Q: The site features an exposed tryptophan, the second of an adjacent pair, on a helix of an AAA+ ATPase domain-containing protein from a Planctomycetaceae bacterium. What suits it?

The target: MTFLPNGFTSVSELAAQIVKDTPRCEILGAHGVGKSSLLRALQSHLDQQSISNHLAYACGEFPHDGPPLKFAEVKLLLRESDVLFVDGFEQLSWWTRRRIIRYSEKHALALTIACHQTQGLPCLVHLAATETLVLKLVHSLQQAQEADEVVSASDVRELYQRFGNNVRELLFACYDLYEQRIATGQRTSSQ

The starting 87-residue minibinder: SEEHRELAAEILAEADGPLDDETLDDLIFGFFYLLGEMEKASGEERRELEAILEAIVRAHPRFFERLARSGAARRIRRYSRLFSASR

Co-folded model of the target and the binder:
Amino acid sequence: MTFLPNGFTSVSELAAQIVKDTPRCEILGAHGVGKSSLLRALQSHLDQQSISNHLAYACGEFPHDGPPLKFAEVKLLLRESDVLFVDGFEQLSWWTRRRIIRYSEKHALALTIACHQTQGLPCLVHLAATETLVLKLVHSLQQAQEADEVVSASDVRELYQRFGNNVRELLFACYDLYEQRIATGQRTSSQ
Amino acid sequence: SEEHRELAAEILAEADGPLDDETLDDLIFGFFYLLGEMEKASGEERRELEAILEAIVRAHPRFFERLARSGAARRIRRYSRLFSASR
């Protein structure tokens, strides 16, 4: 299942799939497309259903400076929860990731991971950057720099049509445009 | 590489501890993964991997004995230089 720009799957439907159909699955998507928010929404939904769950972070929540989650910790969490969610799964070593997946399979334990490249589990959903999400990201990045809106909403929409859900390339293109306009003195180009 | 050294360190550390069958299966898989990487590598990377694998075999005779019983004895024997220190 994937999210489409104009289509979507509800949180309740995804939670039902985790519980019934795909107990070991992955949420795919680039950084910043809402994987963490979806995990928390799934947690809230499972809580309402009295289904125990835990969300673990591979290297700490933020700013990602905690020690890596260890396999021994994951084993306990998998056994103590009806569903274990792991955010930032790819930050774990290849070895630890393999052990977690194999353990969950061998013991029929429920594991949902967030990743930006597939880890070989059934895909629960593929989150893509929406135009709205990318507009929000670019706006936030320019606000963090205390800059005027050098890259306009119309610039972002144009780039979105060319790059779609390739968020990395889209943000690189936005950054290139930003640098080009700062170097030439241009601030806003759209009409 | 750093990933290979990290895996080797984990194998060595866990081989010193209690070796239930699940842990041993994981360590055996990790060892054969490194062996496969050595088989693909050349030059400095290959020499590093050879040293890592030799260190693992030398550090833990019980682990090597379990490797021999794992049904991969023919593959292990092919690299007898790496395992000569354990016999």

A: That tryptophan is the target's W95. The binder's L7 and E10 meet it from helix 1, and D26 and F29 from helix 2. Every structure here is computed, and every change in binding is a prediction rather than a measurement.

Q: What do E6R, L7I and L27I do together in step 1?

A: The design is predicted to bind far better and becomes the current lead. E6 had no steady contact, whereas R6 hydrogen-bonds to the backbone of the target's Q91 and lies along L92 and S93. I7 keeps its predecessor's contact with the target's W95, and I27 settles against that ring, which L27 only grazed. The binder's E10 trades its hydrogen bond from W95 to S93, and its E3 now engages S93 and the W94 backbone. No single substitution can take the credit.

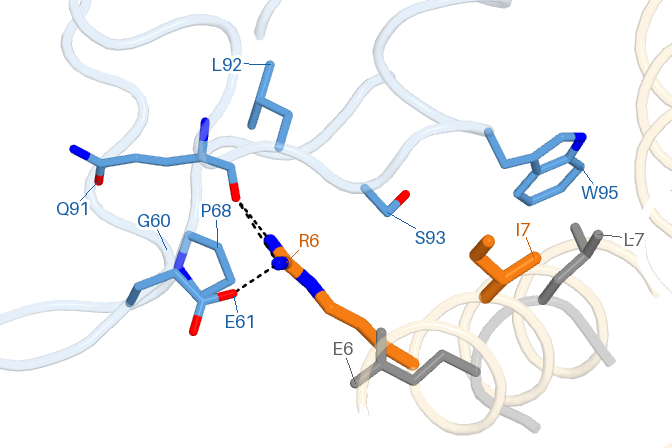
E6R and L7I, with old side chains in gray, new ones in orange and target residues, including Q91, L92, S93 and W95, in blue. Each close-up shows one of several predicted models, with close polar atoms joined by dashes; some don't hold up in repeat predictions, and the text doesn't count them.

Q: Step 2 is E14L. How does it fare?

A: It is predicted to bind far worse, with no reliable placement on the target. E14, in helix 1, touched the target's W95 and formed a salt bridge with R99. Leucine cannot pair with arginine, which probably explains the loss.

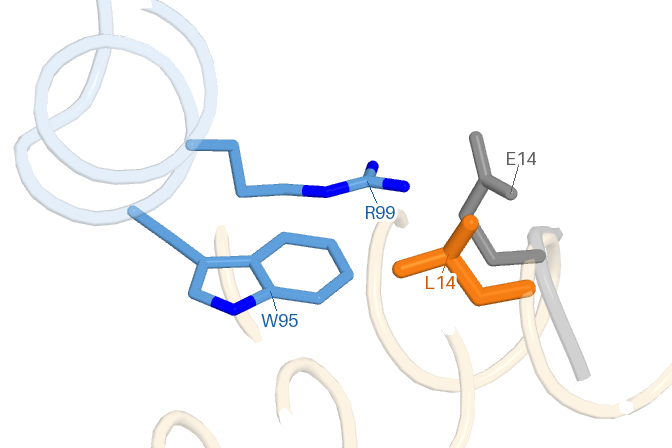
E14L laid onto the earlier pose, beside the target's W95 and R99.

Q: And G30F, in step 3?

A: Much worse binding is predicted, and the binder's position becomes uncertain. G30, in helix 2, just brushes the target's W95. Having no side chain, glycine may leave room for the tryptophan that a phenyl ring would fill.

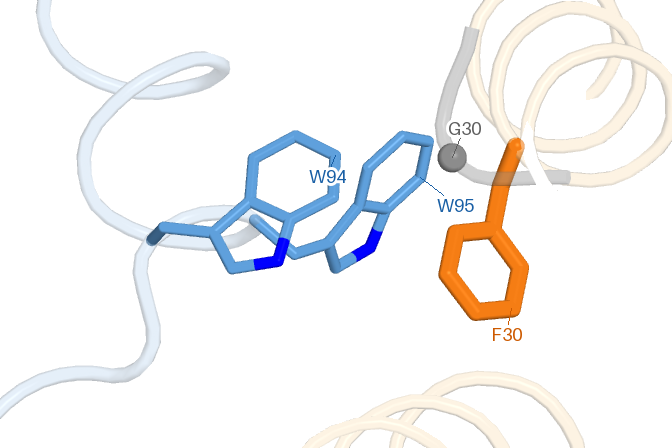
G30F near the target's W94 and W95.

Q: What comes of E3N, D26E and F29Y in step 4?

A: This variant is predicted to bind far worse and has no dependable pose. E3 met the target's S93 and W94, D26 held W95 and paired with R99, and F29 rested against W94 and R98. With all these changed together, the cause cannot be singled out.

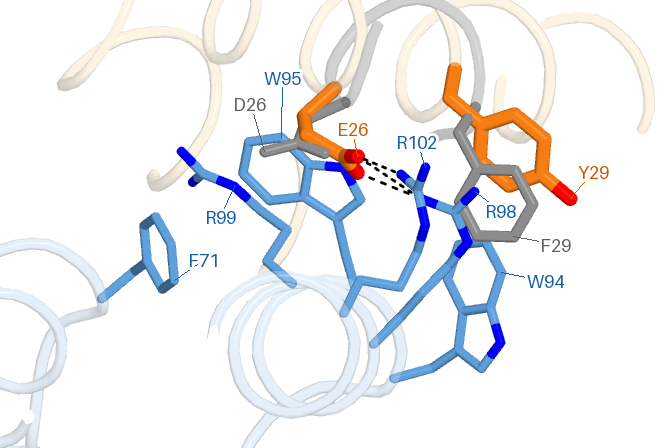
D26E and F29Y among the target's W94, W95, R98, R99 and R102.

Q: Step 5 combines I7Q, D26Y and G30W. The result?

A: Predicted binding is far worse, with no convincing complex. Glutamine puts a polar group where I7 touched the target's W95, tyrosine removes the charge that paired with R99, and tryptophan adds bulk where phenylalanine already fared badly. Any of these could be responsible.

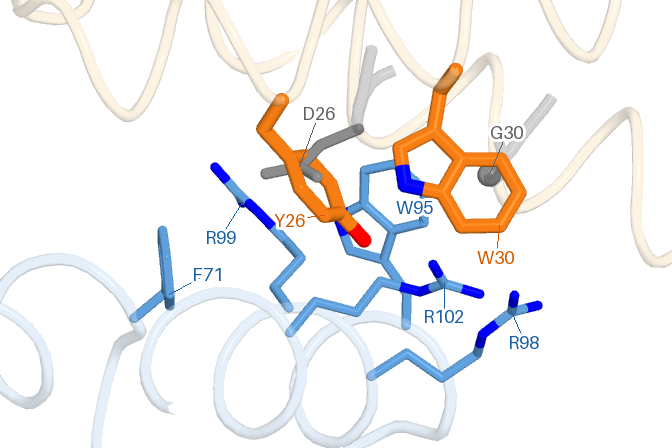
D26Y and G30W with the target's W95, R98, R99 and R102.

Q: What about D26K in step 6?

A: It is predicted to bind much worse, and no trustworthy pose emerges. D26 lay against the target's W95, made a backbone hydrogen bond with it and formed a salt bridge with R99. Lysine probably turns that attraction to R99 into repulsion.

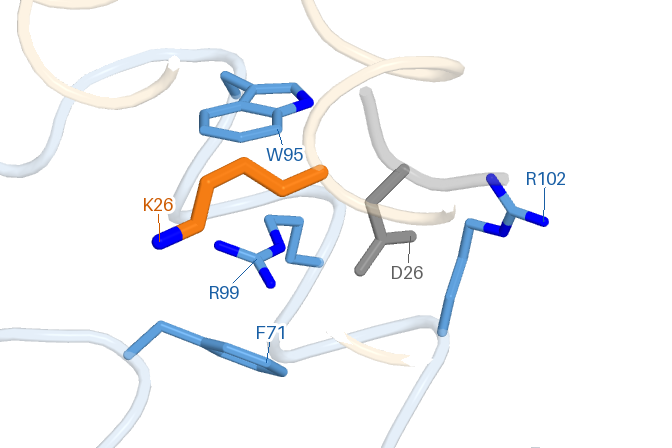
D26K laid onto the earlier pose, near the target's W95, R99 and R102.

Q: How does F29L do in step 7?

A: The design is predicted to bind better, so it becomes the current lead. F29 touched the target's W94 and R98; L29 keeps W94 and meets R102 instead. A smaller hydrophobic side chain may fit more comfortably between the tryptophan and the arginines.

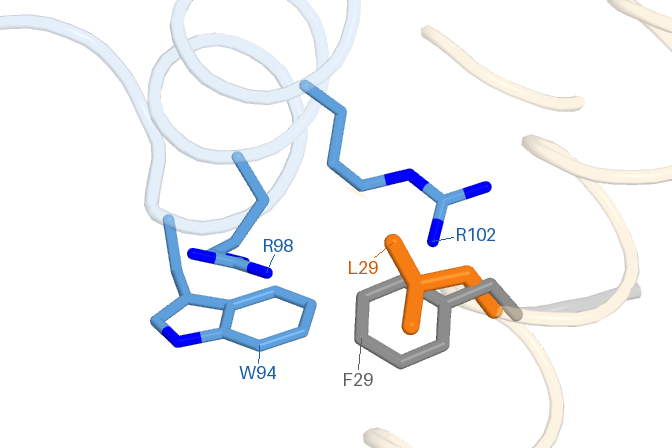
F29L beside the target's W94, R98 and R102.

Q: Step 8 makes the substitution F64R. What happens?

A: Better binding is predicted, and this is now the current lead. Neither phenylalanine nor arginine at this helix 4 position steadily touches the target. The binder's R6 rests against the target's L92, but that was seen in step 1 too, so the contacts do not explain the gain.

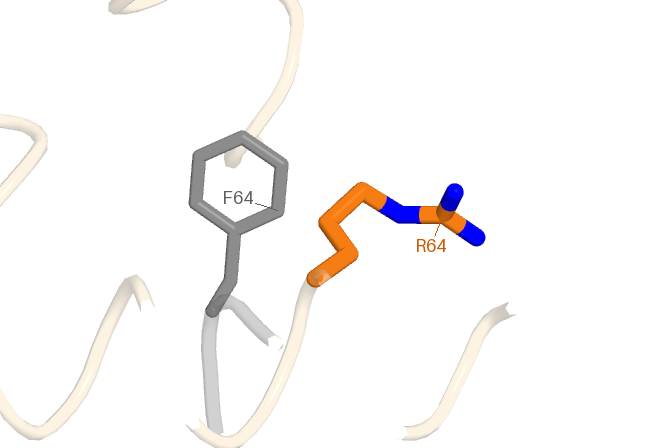
F64R, with no target residue close enough to be drawn.

Q: And D26E by itself, in step 9?

A: It is predicted to bind worse. In the current lead, D26 forms salt bridges with the target's R99 and R102. E26 keeps R99 and the backbone hydrogen bond with W95, but loses R102 and the close fit against W95. The binder's E22 also slips away from Y103, K106 and H107. Since the charge is unchanged, aspartate's shorter reach seems to matter.

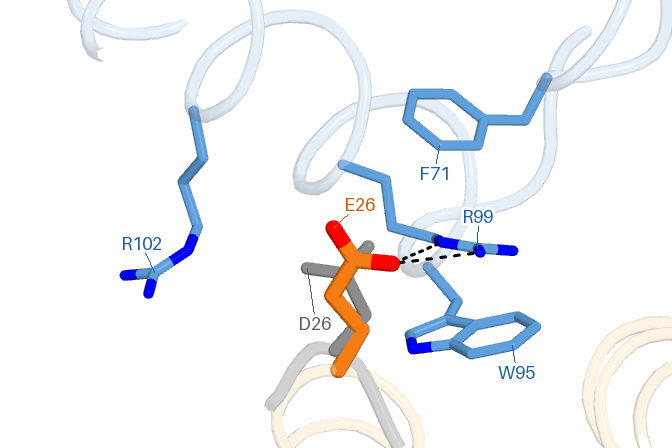
D26E with the target's W95, R99 and R102.

Q: What follows from R6G, E22Y and T23E in step 10?

A: Far worse binding is predicted, in a shifted pose. G6 loses the arginine's hold on the target's Q91, L92 and S93. Y22 leans on R102 and K106, without the glutamate's salt bridge to K106 or hydrogen bond to H107. E23 pairs with the target's K75, where T23 only skimmed R99. Salt bridges also appear from the binder's E10 to R99 and D26 to R98, but E3 and E10 lose hydrogen bonds to W94 and S93, and D26 no longer nestles against W95. New charge pairs evidently need not compensate for a disturbed fit.

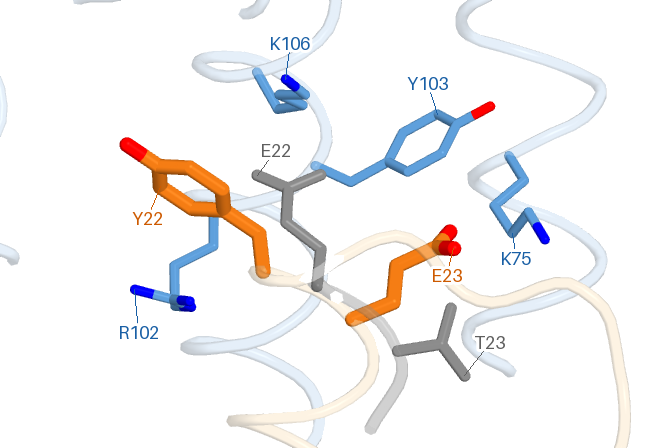
E22Y and T23E, with the old binder laid onto the new pose, near the target's K75, R102, Y103 and K106.

Q: Step 11 is Y33F. How does it compare?

A: It is predicted to bind about the same, so the current lead keeps Y33. Either ring rests against the target's W94 from helix 2, suggesting that the hydroxyl adds little.

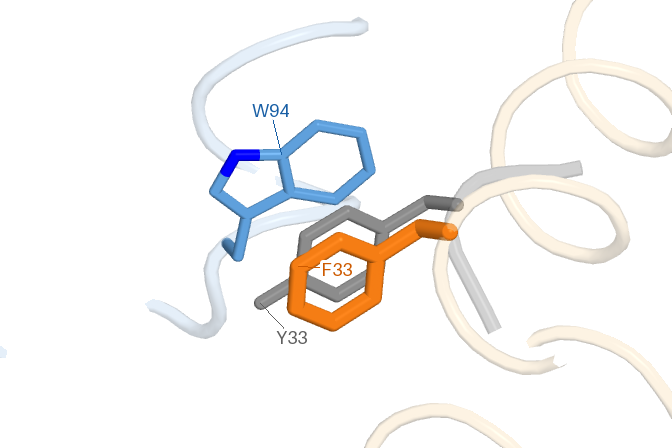
Y33F beside the target's W94.

Q: What does E10R do in step 12?

A: The variant is predicted to bind far worse and finds no reliable pose. E10 lay against the target's W95 and hydrogen-bonded to S93 and T96. Carboxylates accept such bonds well, whereas arginine mainly donates them and brings positive charge to an already basic surface.

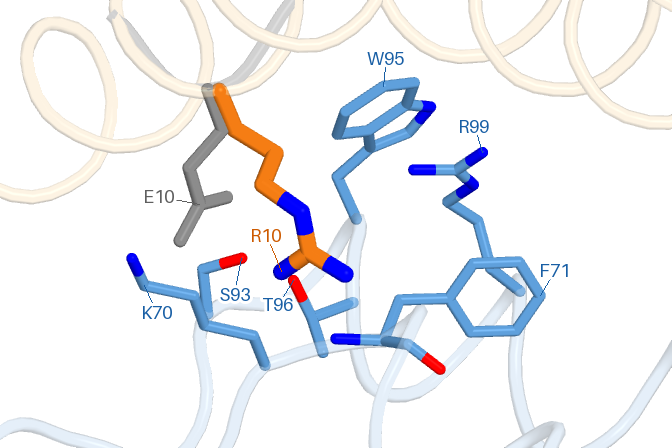
E10R laid onto the earlier pose, near the target's S93, W95, T96 and R99.

Q: And E10Y, in step 13?

A: This too is predicted to bind far worse, its placement unresolved. Tyrosine is neutral, so repulsion cannot account for both results. More likely, neither bulky replacement reproduces glutamate's fit against the target's S93 and T96.

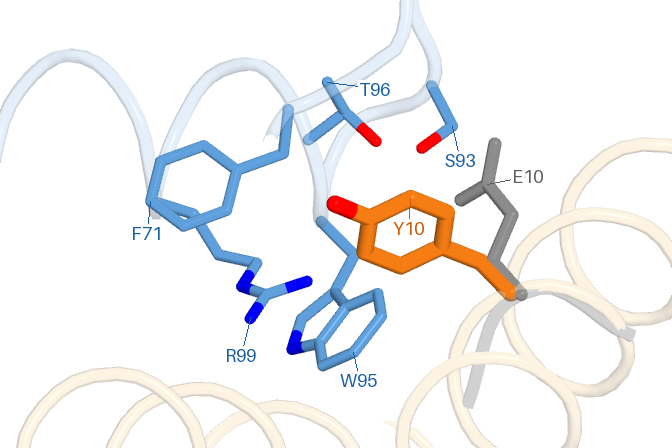
E10Y laid onto the earlier pose, near the target's S93, W95 and T96.

Q: How do E10R, L29F and G71K fare in step 14?

A: Much worse binding is predicted, without a credible complex. E10R alone did as much, and L29F reverses a favorable substitution beside the target's W94. The binder's G71 sits in a loop with no steady target contact, and the effect of lysine there cannot be separated out.

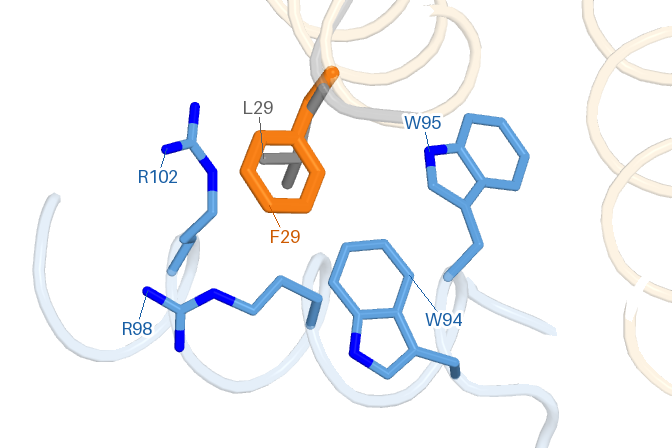
L29F laid onto the earlier pose, beside the target's W94, R98 and R102.

Q: What about E22A in step 15?

A: Predicted binding is essentially unchanged, and the current lead stays. E22, in helix 2, touched the target's Y103, paired with K106 and hydrogen-bonded to H107, while alanine keeps none of this. Those contacts may be worth little because water competes for exposed polar groups. Their loss is therefore an unlikely explanation for step 9.

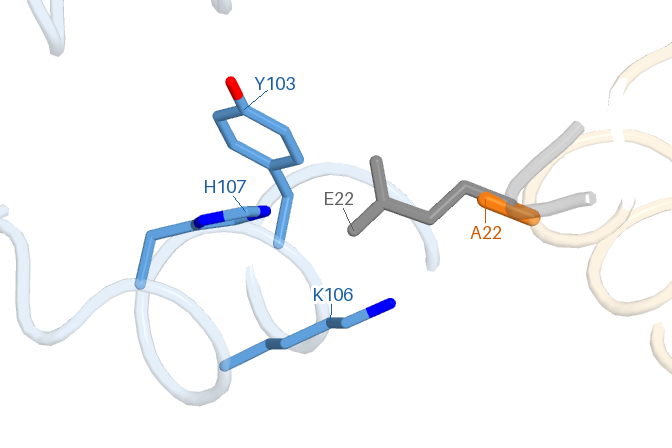
E22A near the target's Y103, K106 and H107.

Q: Step 16 is R6E, I7L and I27L. What is the outcome?

A: The design is predicted to bind far worse. E6 loses the target's Q91, L92 and S93, L27 scarcely reaches W95, and the binder's E3 gives up its hydrogen bond to the W94 backbone, although L7 touches both tryptophans. This undoes step 1 and shows that the trio still matters as a group with L29 and R64 present.

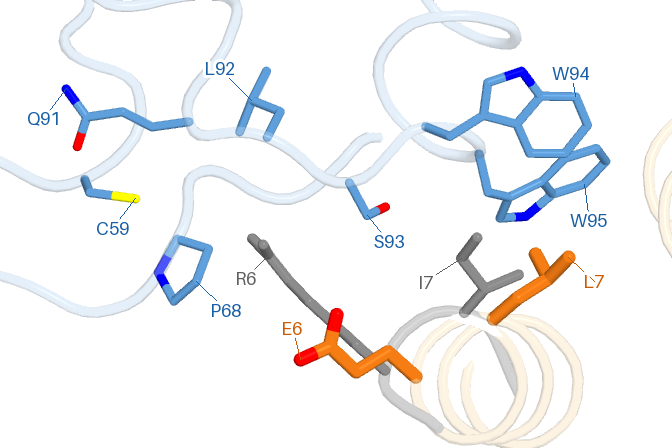
R6E and I7L with the target's Q91, L92, S93, W94 and W95.

Q: Which design comes out best overall?

A: The one from step 8, carrying E6R, L7I, L27I, F29L and F64R. It is predicted to bind far better than the start, with a confidently modelled interface.

Its sequence: SEEHRRIAAEILAEADGPLDDETLDDIILGFFYLLGEMEKASGEERRELEAILEAIVRAHPRFRERLARSGAARRIRRYSRLFSASR

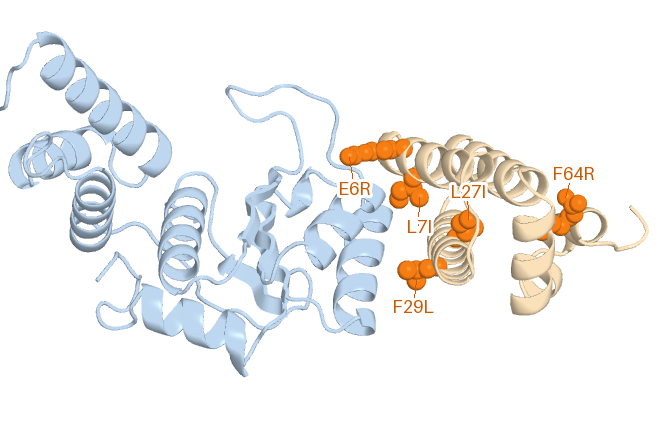
The final complex, with the target in pale blue, the binder in pale orange and side chains that differ from the start as orange spheres.

Q: So what does this target want from a binder?

A: The predictions favor a snug, largely hydrophobic cradle for the target's W95, lined by the binder's I7, I11 and I27, with glycine at position 30 apparently leaving room. Acidic side chains belong around it: the binder's E10 for the target's S93 and T96, E14 for R99, and the short D26 for R99 and R102. The binder's R6, though never changed alone, features in the best designs, reaching the target's Q91 to S93. Beside the target's W94, leucine is favored over phenylalanine at binder position 29, and either tyrosine or phenylalanine serves at 33. Binder position 22 tolerates alanine, and R64 helps for unexplained reasons. The changes to avoid, by these predictions, are bulk at binder position 30, lengthening D26, and removing or reversing the negative charge at 10, 14 or 26.